Biochemist: The target is a DnaJ domain-containing protein from Luteolibacter, possibly just one domain of it, and the binder is a 68-residue minibinder.

Target sequence: MMNPFATLGLEPRLAISEEELRAAFREAGKREHPDAGGSGEDFARVQEAFALLSRPSKRLRAWLAAKEISGDERGSISPGLVDLFGKVGTTLQQADAVTKRREAALSTLAKAMLEPAVQQARESLEAALDEVAAALAAEEAHFAAIEGGHGDPWRTARDLAFLEKWQAELKSRFASLW

Starting binder: DDDDYKEALKDILLSALEAYDRTGSEESLARLRSFFVGYIVFFGDDDDDDDDSEELRALRAAVRERLS

Structure prediction before any mutation:
Amino acid sequence: MMNPFATLGLEPRLAISEEELRAAFREAGKREHPDAGGSGEDFARVQEAFALLSRPSKRLRAWLAAKEISGDERGSISPGLVDLFGKVGTTLQQADAVTKRREAALSTLAKAMLEPAVQQARESLEAALDEVAAALAAEEAHFAAIEGGHGDPWRTARDLAFLEKWQAELKSRFASLW
Amino acid sequence: DDDDYKEALKDILLSALEAYDRTGSEESLARLRSFFVGYIVFFGDDDDDDDDSEELRALRAAVRERLS
């Protein structure tokens, strides 16, 4: 696997702001753009590195690889996230059921009668998204300690990967109900 | 990526099943049900998936038995 930090001209770091990461992407893109004599493949690698480092779970794994820190890549997630997973699952199932009911409705009146259920599903999805966003922020708050050699970086990486996947699924269902 | 996520969910589901088998409590059964719903949402309920191990298929069957 390439070192995406090096591709963007960055030292391996976890605490990178979105603004800083975008600035590094723009600078690396200038160097590798076909108009500046770069190849299309080199520009694609810059884009891939930016996408990878934009995801906290992938950034952490890339950082661990760059620091040559090995560990247990498999394992459980934090106990509090196990409980959140159940709530996310129930929320997604309920949203899918409402979507199916609305798709089966044959008239404008029947669809209008479903609007309270649709609004309830939207509210439940928003609440779950808020919880997942808060959990993501809480896990990312560990980055400074991990850089200092503390904490459990492999559990944090697993936690982040799950939360990111849960967030994507919730966002997809929320978009489907607008 | 999806294989790693699926394996981790299998471990969580197994842990929830073992907790229910140990305690028999309403809470552990509700947790098991919630985890199984989450698993089905993310990976489907396809018992004929060629990539699934015998262990995974047995786990799903055992969970379904407890939830029935």

Which site are we looking at?

Structural biologist: A mostly helical surface spanning target residues Val82 to Gln93 and Arg158 to Arg173, with a loop from Gly75 to Ile77. All structures and effects here come from computation, not from experiment.

Biochemist: What does p.Tyr5Met do in the binder's first helix?

Structural biologist: Tyr5 has no contacts we can assign, because the starting design has no reliable docked position. With the edit, predicted binding is stronger, making this the running best. Met5 lies against the target's Ala161, Phe162 and Lys165, where a flexible nonpolar chain probably fits better than a rigid ring.

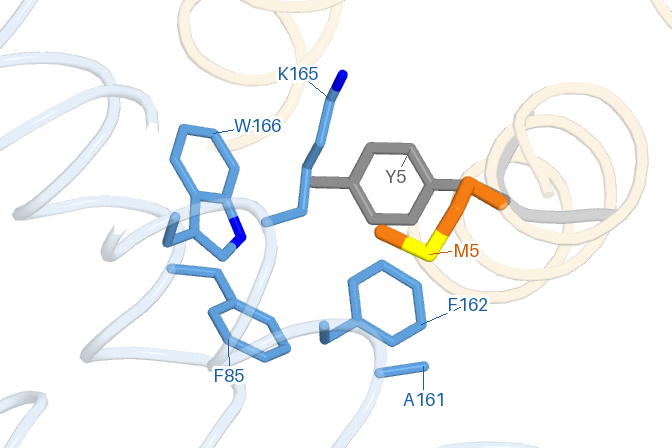
The p.Tyr5Met edit near target Ala161, Phe162 and Lys165, with the old side chain gray, the new one orange and target residues blue. Only one of the repeated predictions is pictured each time, with dashes for its possible hydrogen bonds; the description keeps to bonds found in a majority of the models.

Biochemist: And p.Val37Ile, in the second helix?

Structural biologist: Val37 rests on target Gly89 and Gln93. The edit is predicted to be neutral and is not kept. Ile37 touches only Gln93, so the extra carbon apparently adds no useful packing here.

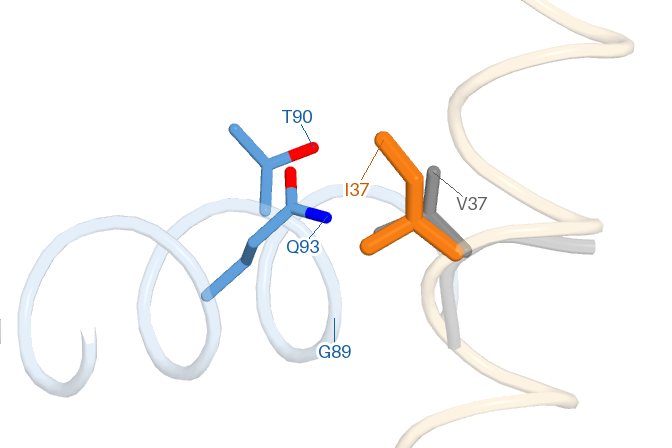
The p.Val37Ile edit beside target Gly89, Thr90 and Gln93.

Biochemist: What about p.Asp11Glu, in the first helix?

Structural biologist: Asp11 makes no consistent contact with the target. Predicted binding is about the same, so Asp stays. Glu11 finds no lasting partner either, which may explain the indifference.

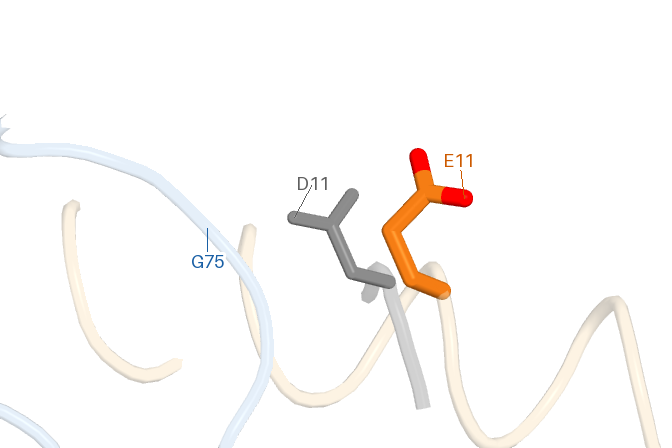
The p.Asp11Glu edit near target Gly75.

Biochemist: How does p.Arg31His fare?

Structural biologist: Arg31, in the second helix, forms a salt bridge with target Asp83. The edit is expected to leave affinity essentially unchanged, and Arg is retained. His31 loses the bridge, while binder Phe42 gains contact with target Val88. Either the bridge contributes little or that packing compensates.

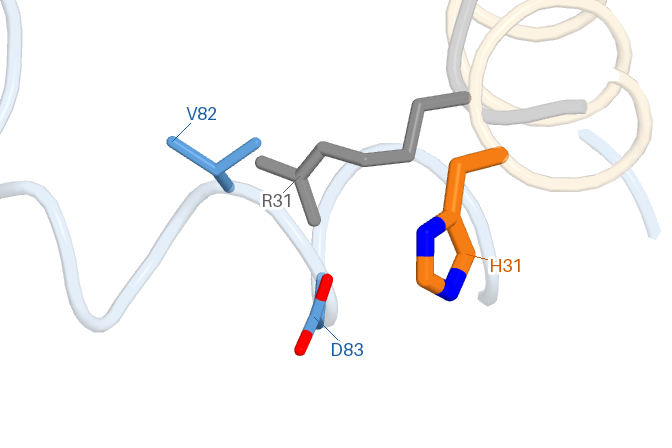
The p.Arg31His edit beside target Val82 and Asp83.

Biochemist: What happens with p.Gly38Ala?

Structural biologist: Gly38, also in the second helix, only grazes target Gly89. This candidate is predicted to bind more tightly and becomes the running best. Ala38 sits against target Phe85, and binder Phe42 picks up Val88. The methyl group plausibly fills a small gap, and alanine also favors a helix more than glycine does.

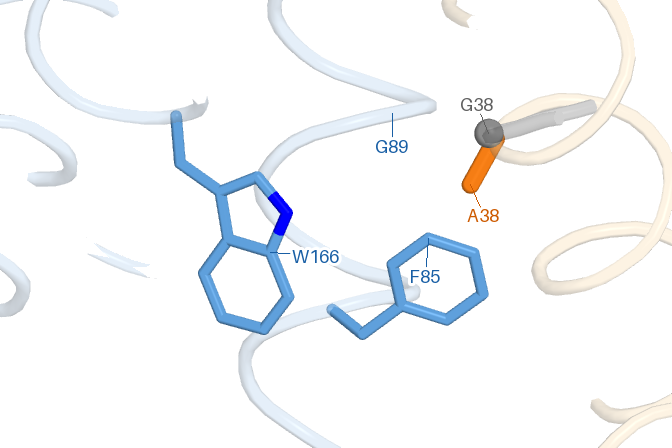
The p.Gly38Ala edit near target Phe85, Gly89 and Trp166.

Biochemist: Suppose p.Asp11Glu comes together with p.Ile12Ala?

Structural biologist: Asp11 still has no regular partner, while Ile12 leans on target Ile77 and Val82. The pair is predicted to be beneficial, and both edits carry forward. Glu11 brushes Ser76, and Ala12 only skims Ile77 and Val82. Binder Ala8 now meets Ser76 and makes a backbone-to-backbone hydrogen bond with Ile77, and Leu9 also reaches Ile77, though Phe35 loses target Gly86. Less bulk may let the first helix settle against the loop. Still, Glu11 was neutral alone only in an earlier background, so neither edit can take sole credit.

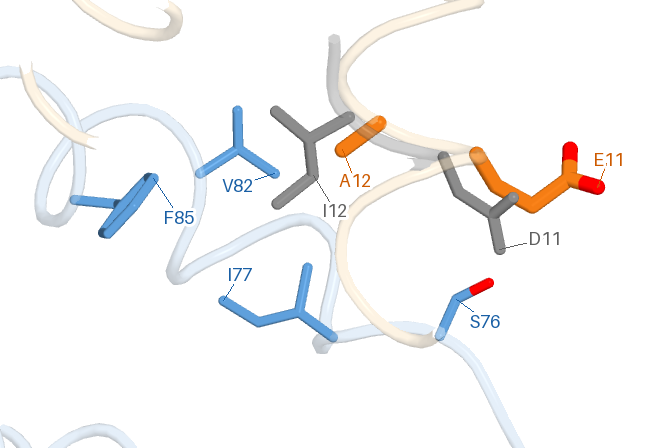
The p.Asp11Glu and p.Ile12Ala edits near target Ser76, Ile77, Val82 and Phe85.

Biochemist: What about p.Leu9Val with p.Phe42Tyr?

Structural biologist: Leu9 contacts target Ile77, Phe85 and Phe162. Phe42 nestles among Phe85, Val88, Leu92, Lys165, Trp166 and Glu169. Predicted binding is far weaker, and the pair is dropped. No dependable complex remains. A hydroxyl might crowd that largely nonpolar pocket, but this candidate cannot separate the two edits.

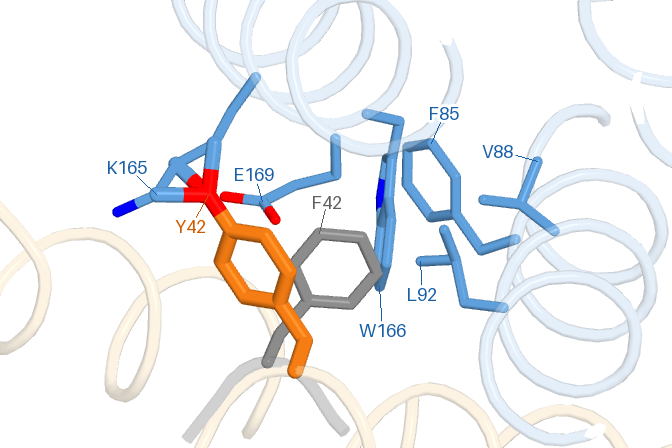
The p.Phe42Tyr edit among target Phe85, Val88, Leu92 and Trp166.

Biochemist: How does p.Val37Ile behave in the current background?

Structural biologist: Val37 now rests on target Gln93 alone. The edit is expected to reduce affinity sharply, so Val stays. The binder has no well-defined placement, and the contacts do not explain why so small a change matters so much.

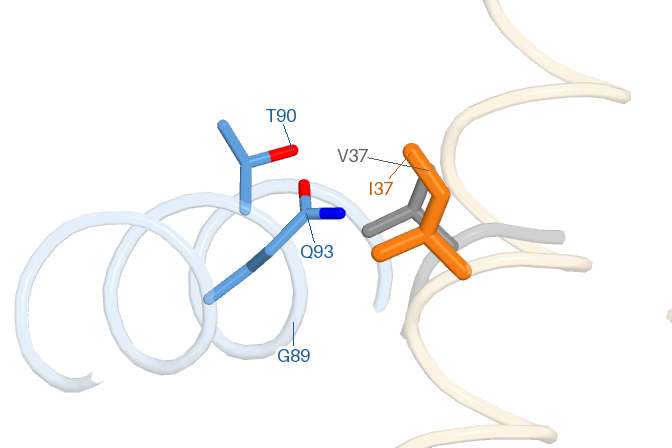
The p.Val37Ile edit near target Gly89, Thr90 and Gln93.

Biochemist: And p.Val37Ile combined with p.Tyr39Asp?

Structural biologist: Val37 contacts target Gln93, and Tyr39 just brushes Phe85. This candidate is predicted to bind much more weakly and is set aside. Again there is no trustworthy docking. Ile37 alone does the same in this background, so we cannot judge Asp39.

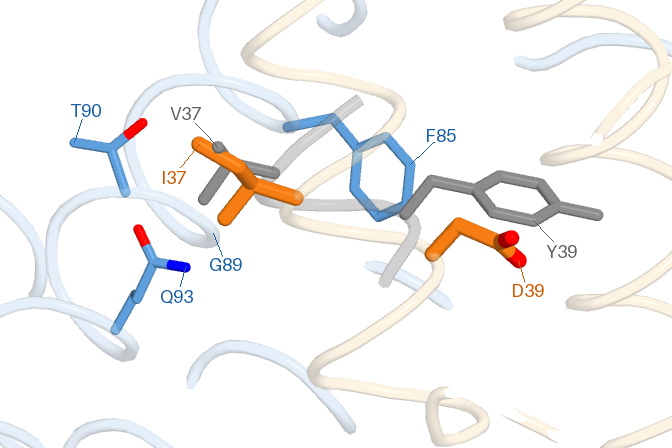
The p.Val37Ile and p.Tyr39Asp edits near target Phe85, Thr90 and Gln93.

Biochemist: What does p.Ala8Val do?

Structural biologist: Ala8 sits against target Ser76 and Phe162, with its backbone hydrogen-bonded to Ile77. The edit is predicted to be strongly deleterious and is not adopted. The complex is no longer clearly defined. A branched side chain probably lacks room where the backbones approach so closely.

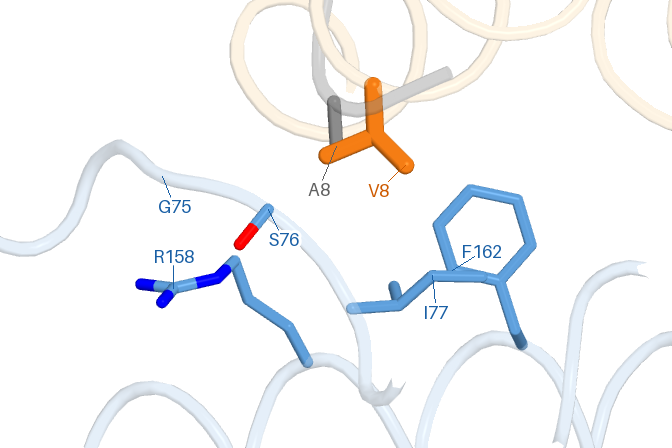
The p.Ala8Val edit beside target Ser76, Ile77 and Phe162.

Biochemist: How about p.Leu9Val with p.Phe42His?

Structural biologist: Leu9 lies on target Ile77, Phe85 and Phe162, and Phe42 fills its pocket between Phe85 and Trp166. Predicted binding is weaker, so the running best stands. Val9 keeps the same partners. His42 hydrogen-bonds to Glu169 and the Phe85 backbone and contacts Phe85, Val88, Gly89 and Trp166, but loses Leu92 and Lys165. Polar bonds may not repay the lost packing, although Val9 could contribute. Since Val9 permits docking here, Tyr42 looks the likelier cause of the earlier collapse.

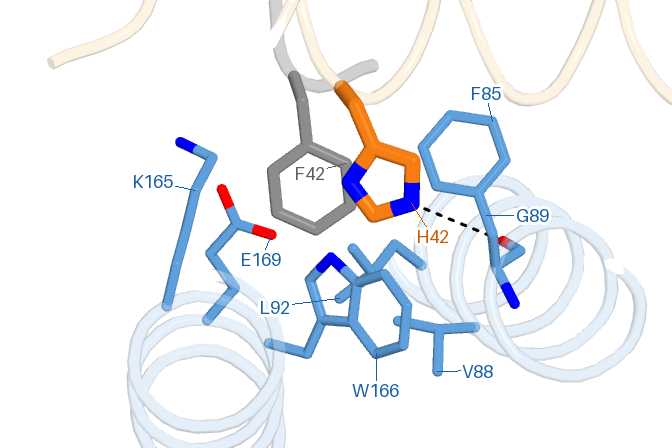
The p.Phe42His edit among target Phe85, Val88, Trp166 and Glu169.

Biochemist: What about p.Phe43Tyr, next door?

Structural biologist: Phe43 has no persistent target contact. The edit is expected to enhance affinity and joins the running best. Tyr43 lightly touches target Phe162 and Lys165. A hydroxyl may suit the rim of the interface, but such faint contacts hardly explain the gain.

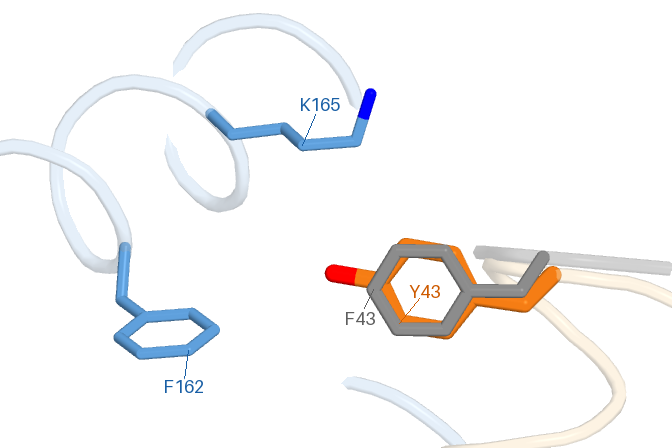
The p.Phe43Tyr edit near target Phe162 and Lys165.

Biochemist: And p.Phe42Glu?

Structural biologist: Phe42 is still surrounded by target Phe85, Val88, Leu92, Lys165, Trp166 and Glu169. With Glu, predicted binding is much weaker, so Phe stays. No credible complex emerges. The edit likely costs the ring's packing while putting a negative charge among nonpolar residues and near Glu169.

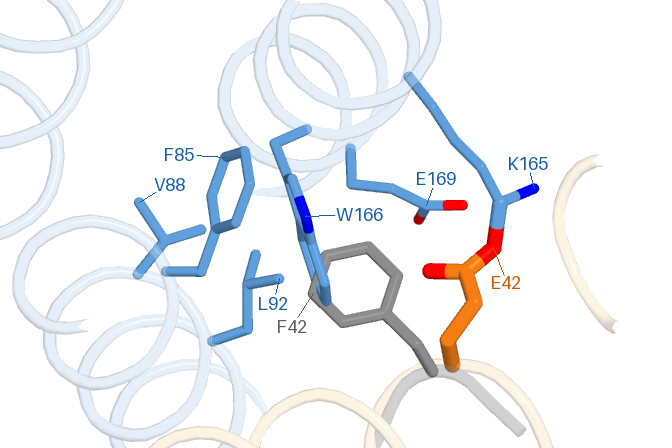
The p.Phe42Glu edit among target Phe85, Leu92, Trp166 and Glu169.

Biochemist: What does p.Val37Ile do with Tyr43 present?

Structural biologist: Val37 now makes only glancing contact with target Gln93. This candidate is predicted to bind more tightly and becomes the running best. Ile37 reaches both Thr90 and Gln93. The same edit was predicted to be neutral, then strongly deleterious, so its value seems to depend on exactly how the helix sits. Only Tyr43 distinguishes this background from the deleterious one, and the contacts do not show how it acts.

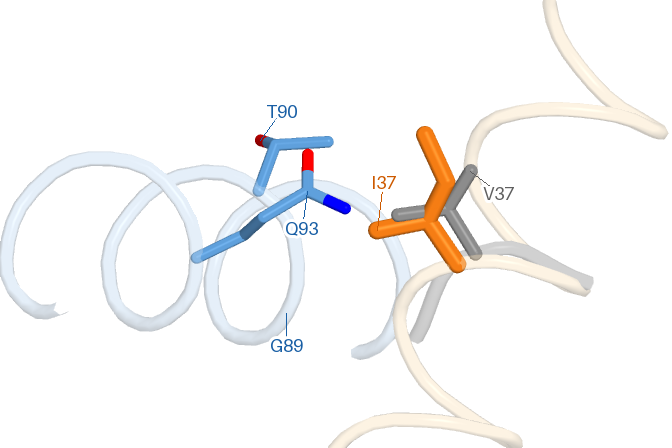
The p.Val37Ile edit alongside target Gly89, Thr90 and Gln93.

Biochemist: And p.Leu9Ser?

Structural biologist: Leu9 contacts target Ile77, Phe85 and Phe162. The edit is predicted to be neutral, so Leu remains. Ser9 keeps only Phe85, and binder Ala8 loses its backbone bond to Ile77. However, binder Asp4 gains packing and a salt bridge with target Arg74, and Phe35 regains Gly86, which may offset the losses.

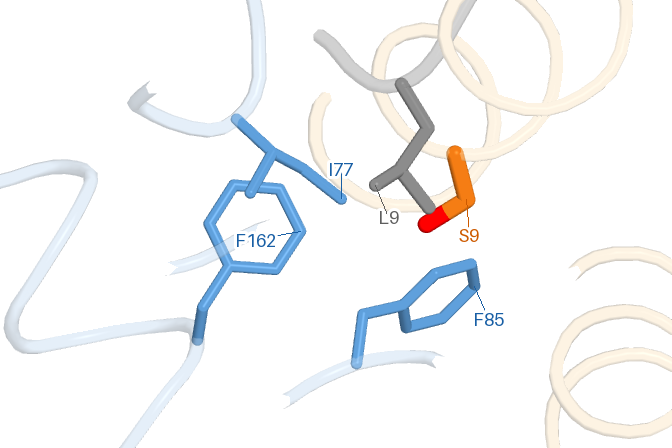
The p.Leu9Ser edit near target Ile77, Phe85 and Phe162.

Biochemist: Which design is best overall?

Structural biologist: The one carrying p.Tyr5Met, p.Asp11Glu, p.Ile12Ala, p.Val37Ile, p.Gly38Ala and p.Phe43Tyr. It is predicted to bind far more tightly than the start, with a confidently modelled interface.

Final binder: DDDDMKEALKEALLSALEAYDRTGSEESLARLRSFFIAYIVFYGDDDDDDDDSEELRALRAAVRERLS

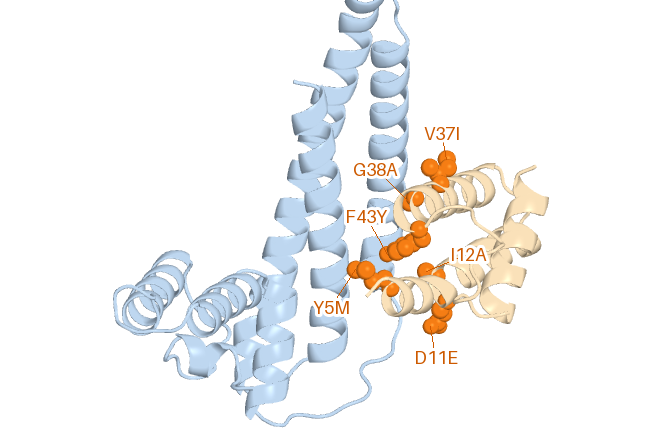
The final complex, with the target pale blue, the binder pale orange and side chains that differ from the start as orange spheres.

Biochemist: So what does this target want from a binder?

Structural biologist: The predictions favor two helices with closely fitted nonpolar side chains. In the binder's second helix, they favor Phe42 in the pocket around target Phe85 and Trp166, Ala38 against Phe85, and Tyr43 at the rim. Phe35 and Val41 add packing, and Ile37 helps only in a suitable background.

In the first helix, they favor flexible Met5 on target Ala161 and Phe162, and small Ala8 against the loop. Ala12 is favored together with Glu11, which ends up hydrogen-bonded to Ser76. Position 9 tolerates either Leu or Ser. Binder Asp2 and Arg31 form salt bridges with target Lys165 and Asp83, though the first is untested and the second appears dispensable.

The predictions argue against extra bulk at position 8, against a negative charge at 42 and, less certainly, against polar rings there.